# An antibody Fv against PqqD, position by position

The starting design was an antibody Fv set against a helix and neighbouring strands of coenzyme PQQ synthesis protein D (PqqD) from Pseudonocardiaceae. All structures and binding outcomes here were computed, and none was measured in an assay.

Target: MRVRASDISARTIGDETIVLSLSTSKYFTITGVGTRLFELLAEDRSLDDLVGAITSEYEIDADTARRDIEAFLGRLRDAELLH

Starting design: VH: EVQLVESGGGLVQPGGSLRLSCAASGFTISNYFMNWVRQAPGKGLEWVGEIEDKHYSGTTHYAESVKGRFTISRDDSKNSLYLQMNSLKTEDTAVYYCARLHRPFPIEEPEPDPEEPWGQGTTVTVSS VL: DIVMTQTPLSLSVTPGQPASISCKSSQSLLFSTSRSSLNWVLQKPGQSPQRLIYEASNRASGVPDRFSGSGSGTDFTLKISRVEAEDVGVYYCMQGYSPITFGQGTKLEIK

Predicted complex (target, then binder):
Amino acid sequence: MRVRASDISARTIGDETIVLSLSTSKYFTITGVGTRLFELLAEDRSLDDLVGAITSEYEIDADTARRDIEAFLGRLRDAELLH
Amino acid sequence: EVQLVESGGGLVQPGGSLRLSCAASGFTISNYFMNWVRQAPGKGLEWVGEIEDKHYSGTTHYAESVKGRFTISRDDSKNSLYLQMNSLKTEDTAVYYCARLHRPFPIEEPEPDPEEPWGQGTTVTVSS
Amino acid sequence: DIVMTQTPLSLSVTPGQPASISCKSSQSLLFSTSRSSLNWVLQKPGQSPQRLIYEASNRASGVPDRFSGSGSGTDFTLKISRVEAEDVGVYYCMQGYSPITFGQGTKLEIK
Repeated sequence: MRVRASDISARTIGDETIVLSLSTSKYFTITGVGTRLFELLAEDRSLDDLVGAITSEYEIDADTARRDIEAFLGRLRDAELLH
Repeated sequence: EVQLVESGGGLVQPGGSLRLSCAASGFTISNYFMNWVRQAPGKGLEWVGEIEDKHYSGTTHYAESVKGRFTISRDDSKNSLYLQMNSLKTEDTAVYYCARLHRPFPIEEPEPDPEEPWGQGTTVTVSS
Repeated sequence: DIVMTQTPLSLSVTPGQPASISCKSSQSLLFSTSRSSLNWVLQKPGQSPQRLIYEASNRASGVPDRFSGSGSGTDFTLKISRVEAEDVGVYYCMQGYSPITFGQGTKLEIK
């Protein structure tokens, strides 16, 4: 899984990322842990890769991290931002 | 136009059951966390519980005062939210509101004026 | 649970005068560097609650500009620059994390 390389424009300011989908002309805000997940998804990652990264960097258990990451990926997919 | 309309309130005896409905229009209910909030006579607002959006598989959470007795569900085909209330107590007497309340998500499409509709409320009276 | 504490719990205000309501949370409500999950809700007599302010400082559509919100993290304020008769009701602060919690409410009256 990775973020699409084409037809998106993203700019990160602090802990927020603003994403424009050129294909849908829709605007998205990414905040908090989502900003870190979006960075990691610049490269191809598995769900286990993302869970491992988040649990190592944040005080969060693996089950909670997995649930939140799956929801985040689902929202990226609905937004057509996921490859 | 975004709207929520509650129904199903009424008079019920302690230990009884009642099912509240909330019909949503103007938005797709499964894309949002949905909430039940109640207000006992002369009291403030009290959160009852939530159902999470489709990306969390509709997981539910409840206030401790209602846990094990109340169940929230959603019917996506009817764009409707439900509250099943069992083992009712007199302290459950209240006006019940459904509401789409603002919640920070790690990714969201910003709304220029995010709507947080509340319904008109439906009254539940638990009395012998 | 995040405890929301409002002060005062009651206000009596002369029409045309300002009003101010404080809300403090037991934990930070920041979900980003500058954005807090803090809302202000008004319940007018006989009506359902309606949103006034979201993310601490943004007015909802149709809310007069005499209402303003400020604050960040744990300390928040709602101000009404000139109170009008239609502003009577109970004001609640509300935080958006699970479980959602409300302040006790502040009853605003005209004296």

Numbering ran sequentially along each chain, not by an antibody scheme. CDR-H2 lay along the helix, where heavy-chain E52, D53 and K54 formed salt bridges with target R67, R75 and D78, respectively, and heavy-chain H55 and Y56 rested against its surface. CDR-H3 paired its backbone with target T29 and T31 and tucked heavy-chain I107 between strand and helix. To one side, light-chain T33 and R35 met target D15 and E16.

## The edges of the interface

The first mutant, heavy-chain P110W with light-chain T33N, was a poorer predicted binder than the starting design, which remained the template (the best design so far). The proline had rested on target Y27 and F28. Tryptophan made a backbone hydrogen bond with Y27 but traded F28 for T29, while the asparagine kept only the backbone hydrogen bond to target D15. Either substitution could have been responsible.

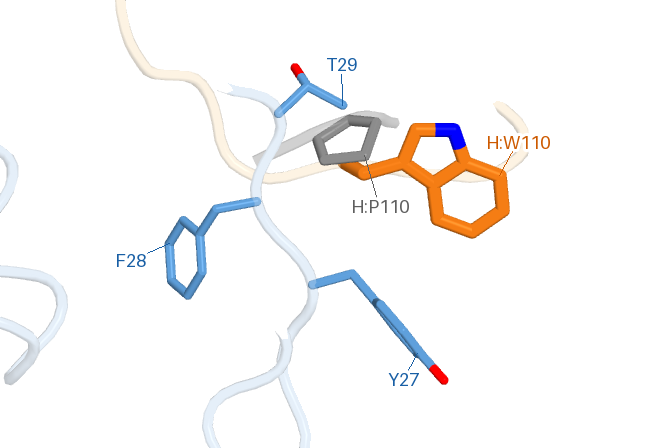
Heavy-chain P110W beside target Y27, F28 and T29, with the old side chain gray, the new one orange and target residues blue. Dashes in these pictures mark polar contacts in a single prediction; only those that persist from model to model count as bonds in the text.

Heavy-chain D53W with light-chain T33H came out far behind in the prediction. The old residues had supplied a salt bridge to target R75 and hydrogen bonds to target D15. The mutant could not be placed reliably, so the loss of charge pairing was only a plausible explanation.

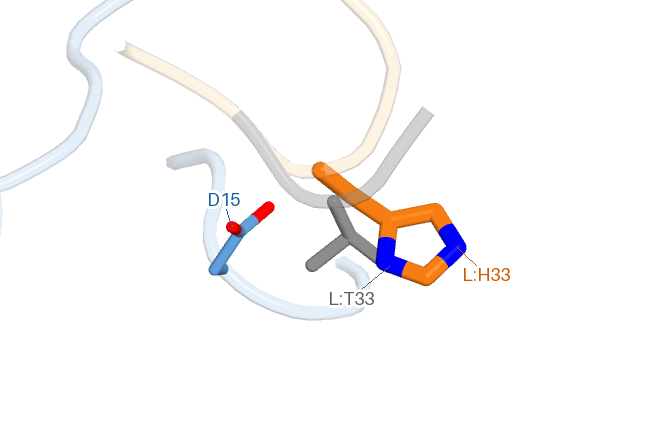
Light-chain T33H beside target D15.

## CDR-H3 between strand and helix

Heavy-chain P106S was predicted to be harmful. Proline had leaned on target F72 while its backbone hydrogen-bonded to that of target T31, whereas serine only grazed T31. Heavy-chain F105 also lost target R75, and heavy-chain I107 lost target L76, suggesting that a small polar residue here seated the loop less well.

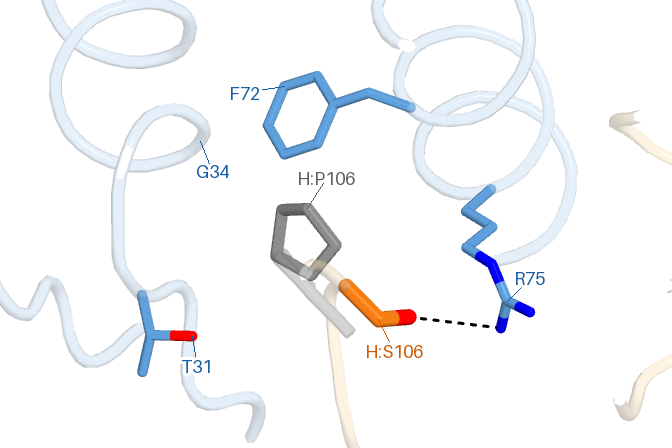
Heavy-chain P106S among target T31, G34, F72 and R75.

With heavy-chain F105I, the Fv was far less likely to bind, by the model. The phenyl ring had lain against target R75, and no dependable pose emerged with isoleucine. That contact did not explain so large a penalty for exchanging hydrophobic side chains.

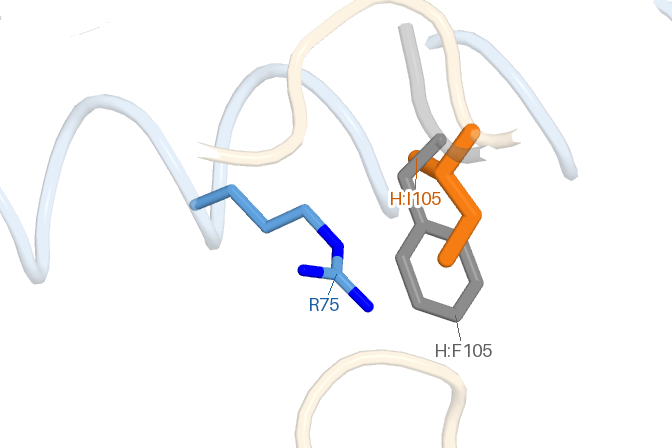
Heavy-chain F105I near target R75, with the mutant laid onto the template's pose.

Heavy-chain I107Y and E109V together gave a poorer predicted binder. Isoleucine had nestled among target F28, I30, F72, R75 and L76, but tyrosine lay against V33, L37, D68 and F72. The glutamate's packing against target F28 gave way to a glancing valine contact with T29, and heavy-chain P106 lost its hold on target T31 and F72. Tyrosine may have been too large for the original pocket, although its effect was not isolated.

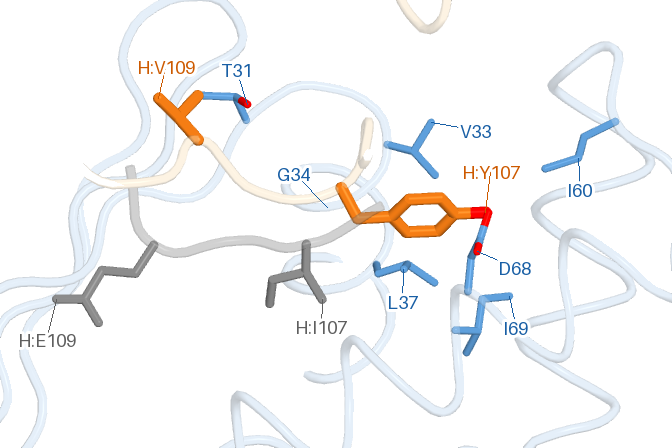
Heavy-chain I107Y and E109V near target T31, V33, L37 and D68, with the template laid onto the new pose.

Pairing heavy-chain E108L with light-chain T33L was predicted to be strongly deleterious. The glutamate's backbone had paired with target T29, and the threonine had hydrogen-bonded to target D15. Leucine may have suited these polar positions poorly, but the modelled complex was too uncertain to tell.

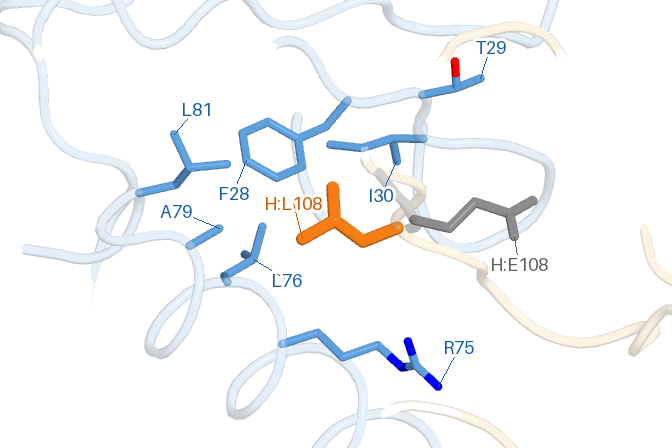
Heavy-chain E108L with target F28, T29, I30, R75 and L76.

Heavy-chain E108D alone left the design far less likely to bind, by the model. It kept the charge and shortened the side chain by one methylene, yet no convincing pose remained. Since the original hydrogen bonds to target T29 involved backbone, the contacts offered no clear reason.

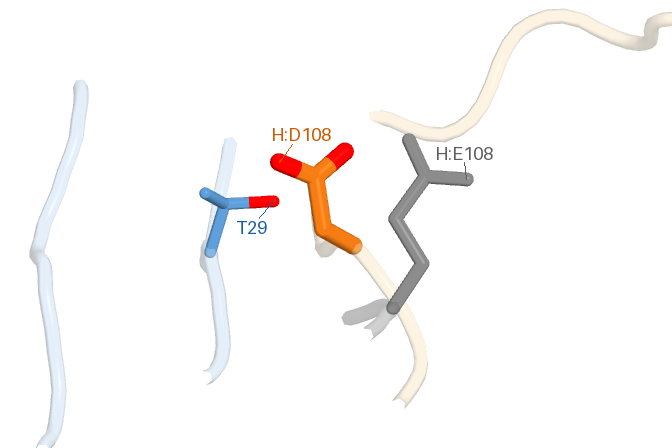
Heavy-chain E108D beside target T29, with the mutant laid onto the template's pose.

## The flanking loops, CDR-H2 and CDR-L1

Heavy-chain Y56L was a much poorer predicted binder. Tyrosine had covered target R67, D68 and A71 and hydrogen-bonded to D68. The mutant's placement was unresolved, but leucine had neither a flat ring nor a hydroxyl, and either might have mattered on this partly charged helix face.

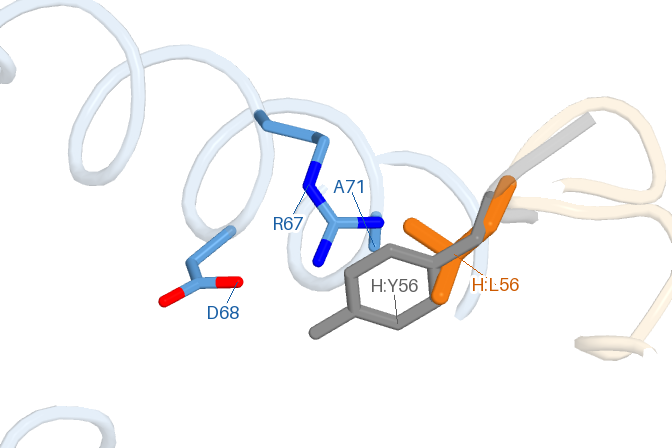
Heavy-chain Y56L against target R67, D68 and A71, with the mutant laid onto the template's pose.

Light-chain F31H with T33R fell behind in the prediction. The phenylalanine had only brushed target T31 and G32, while the threonine had engaged target D15. An arginine might have been expected to pair with that aspartate, but there was no trustworthy pose to support the idea.

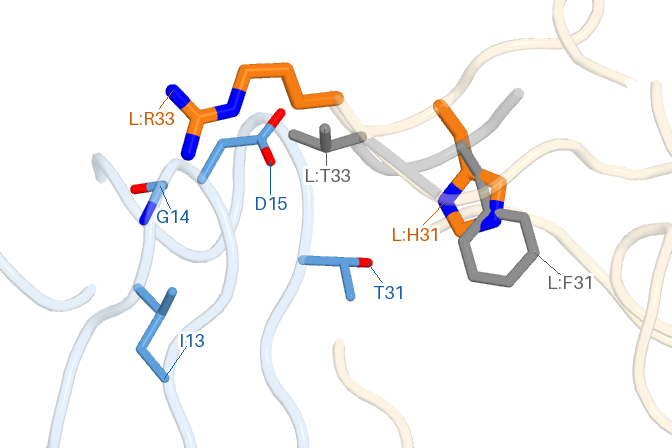
Light-chain F31H and T33R near target I13, G14, D15 and T31.

## The helix face and the adjoining hydrophobic patch

Heavy-chain P106L with light-chain P99L came out ahead in the prediction and became the template. Heavy-chain L106 preserved the backbone bond to target T31 and the contact with F72, and also reached V33 and G34. Light-chain position 99 had no consistent target contact before or after. Fuller coverage of the hydrophobic patch was the likelier explanation, though an indirect light-chain contribution could not be excluded. Both substitutions were carried forward.

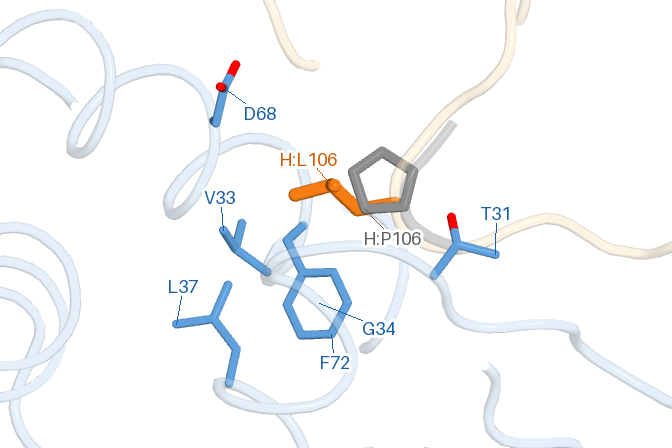
Heavy-chain P106L among target T31, V33, G34 and F72.

Against this new template, heavy-chain H55F with light-chain S32R was predicted to be deleterious. Phenylalanine still lay along target A71, G74 and R75, but touched D78 without histidine's hydrogen bond. The serine had hydrogen-bonded to target E16, whereas arginine lay against target E59. The whole pose shifted: heavy-chain I107 picked up target V33, G34 and D68, while heavy-chain F105 and L106 lost their backbone bonds to target T31. Losing either polar anchor could have let the Fv slide.

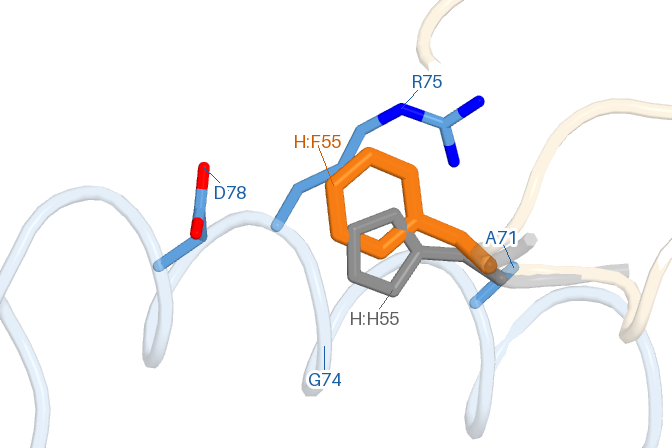
Heavy-chain H55F against target A71, G74, R75 and D78.

Heavy-chain E52A with L106Q made a far poorer predicted binder. Alanine removed the charge that had paired with target R67, and glutamine put an amide where leucine had covered target V33, G34 and F72. Both were plausible liabilities, but they were not separated, and the model settled on no clear pose.

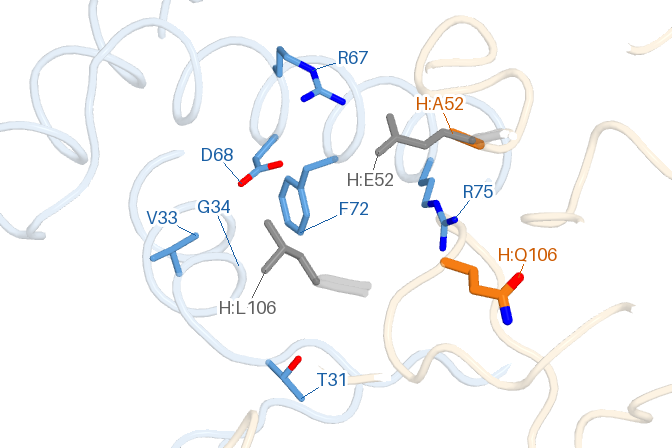
Heavy-chain L106Q and E52A near target V33, G34, R67 and F72, with the mutant laid onto the template's pose.

The mutant carrying heavy-chain H55A and Y56Q trailed the template by a wide margin in the prediction. Where the two rings had spanned the helix, alanine scarcely reached target D78 and glutamine lay against target R75. The salt bridges from heavy-chain E52 and K54 disappeared too. Heavy-chain F105 gained target F72 and light-chain F31 bonded to the backbone of target G32, but these apparently could not offset a loosened CDR-H2.

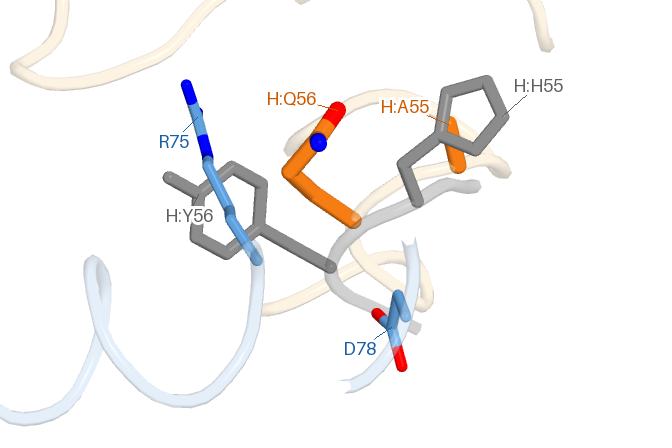
Heavy-chain Y56Q and H55A near target R75 and D78, with the template laid onto the new pose.

Combining heavy-chain H55A with L106F was predicted to be very harmful. Phenylalanine retained leucine's contacts and added target D68, and heavy-chain E109 gained a salt bridge to target K26. However, alanine again made little contact with target D78, heavy-chain K54 lost its bridge to that residue, and heavy-chain F105 lost its backbone bond to target T31. The contacts pointed toward the missing histidine without clearing the bulkier phenylalanine.

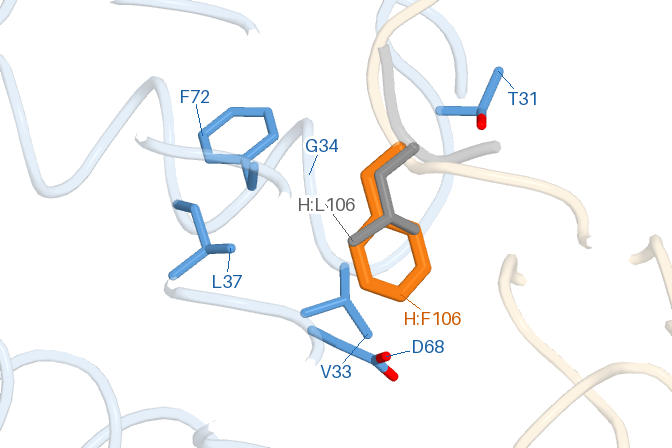
Heavy-chain L106F among target T31, V33, G34, D68 and F72.

Heavy-chain H55A with F105G was less likely to bind, by the model. Glycine kept the backbone bond to target T31 but gave up the ring's contact with target R75. Alanine touched only R75, while heavy-chain K54 lost target D78 and heavy-chain Y56 lost its packing against target D68. The K54 bridge had thus vanished in every mutant containing H55A, suggesting that the histidine helped position its neighbour.

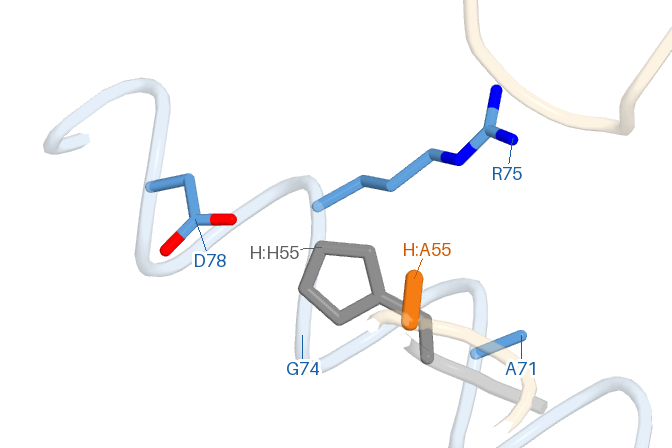
Heavy-chain H55A against target A71, G74, R75 and D78.

## Around target R75

On its own, heavy-chain D53W was predicted to be severely deleterious. It replaced the salt-bridge partner of target R75 with a bulky neutral ring and, as in the earlier double mutant, yielded no reliable complex. Lost charge, crowding or both could have accounted for this.

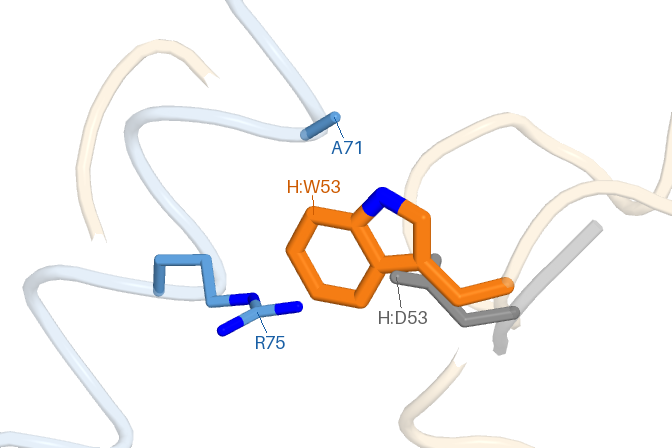
Heavy-chain D53W beside target A71 and R75.

Heavy-chain F105V was a better predicted binder and was kept. Valine still rested on target R75 but lost the backbone bond to target T31, while heavy-chain L106 gained contact with target D68. The smaller side chain may have let the loop settle differently. Isoleucine had fared much worse here, but in the starting background, beside heavy-chain P106, so the difference could have reflected context as much as size.

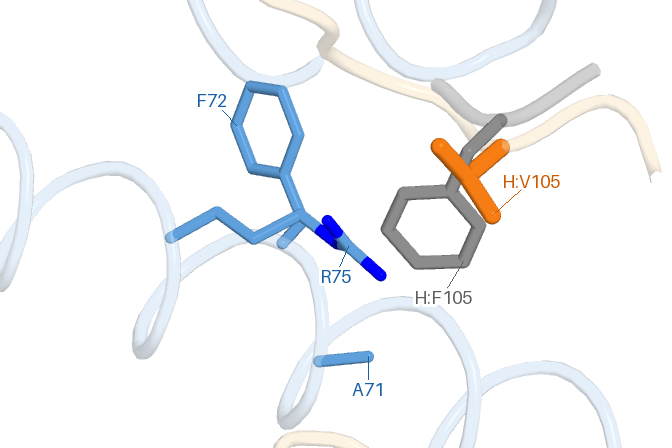
Heavy-chain F105V near target A71, F72 and R75.

## The whole interface

The best design carried heavy-chain F105V and P106L with light-chain P99L. It was a far better predicted binder than the starting design, and its interface was modelled with confidence.

Final design: VH: EVQLVESGGGLVQPGGSLRLSCAASGFTISNYFMNWVRQAPGKGLEWVGEIEDKHYSGTTHYAESVKGRFTISRDDSKNSLYLQMNSLKTEDTAVYYCARLHRPVLIEEPEPDPEEPWGQGTTVTVSS VL: DIVMTQTPLSLSVTPGQPASISCKSSQSLLFSTSRSSLNWVLQKPGQSPQRLIYEASNRASGVPDRFSGSGSGTDFTLKISRVEAEDVGVYYCMQGYSLITFGQGTKLEIK

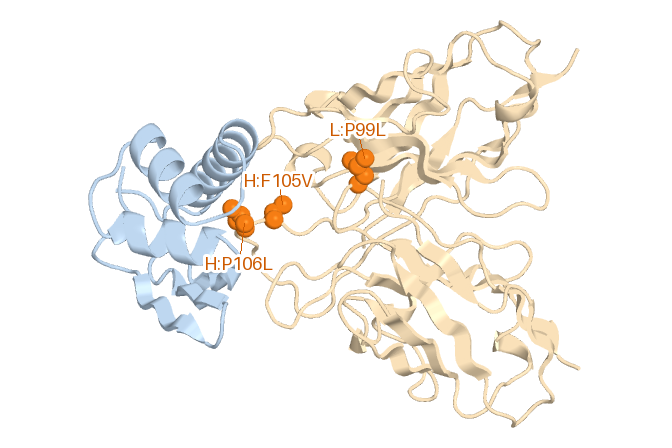
The final complex, with the target pale blue, the binder pale orange and side chains that differ from the start as orange spheres.

The predictions favored a CDR-H3 that paired its backbone with target T29 and T31 and presented aliphatic side chains: heavy-chain I107 in the pocket between target F28 and F72, L106 over target V33 and G34, and, alongside that leucine, V105 against target R75. Along the helix they favored complementary charges at heavy-chain E52, D53 and K54, followed by rings capable of hydrogen bonding at H55 and Y56. Small hydroxyl-bearing residues at light-chain S32 and T33 appeared to suit target E16 and D15, although they were only ever changed alongside other positions.

The clearest things to avoid, by the model, were heavy-chain tryptophan at 53, leucine at 56 and serine at 106. Even conservative-looking substitutions, heavy-chain E108D and F105I in the starting background, carried large predicted costs, and new contacts elsewhere did not rescue mutants that had lost part of their grip on the helix.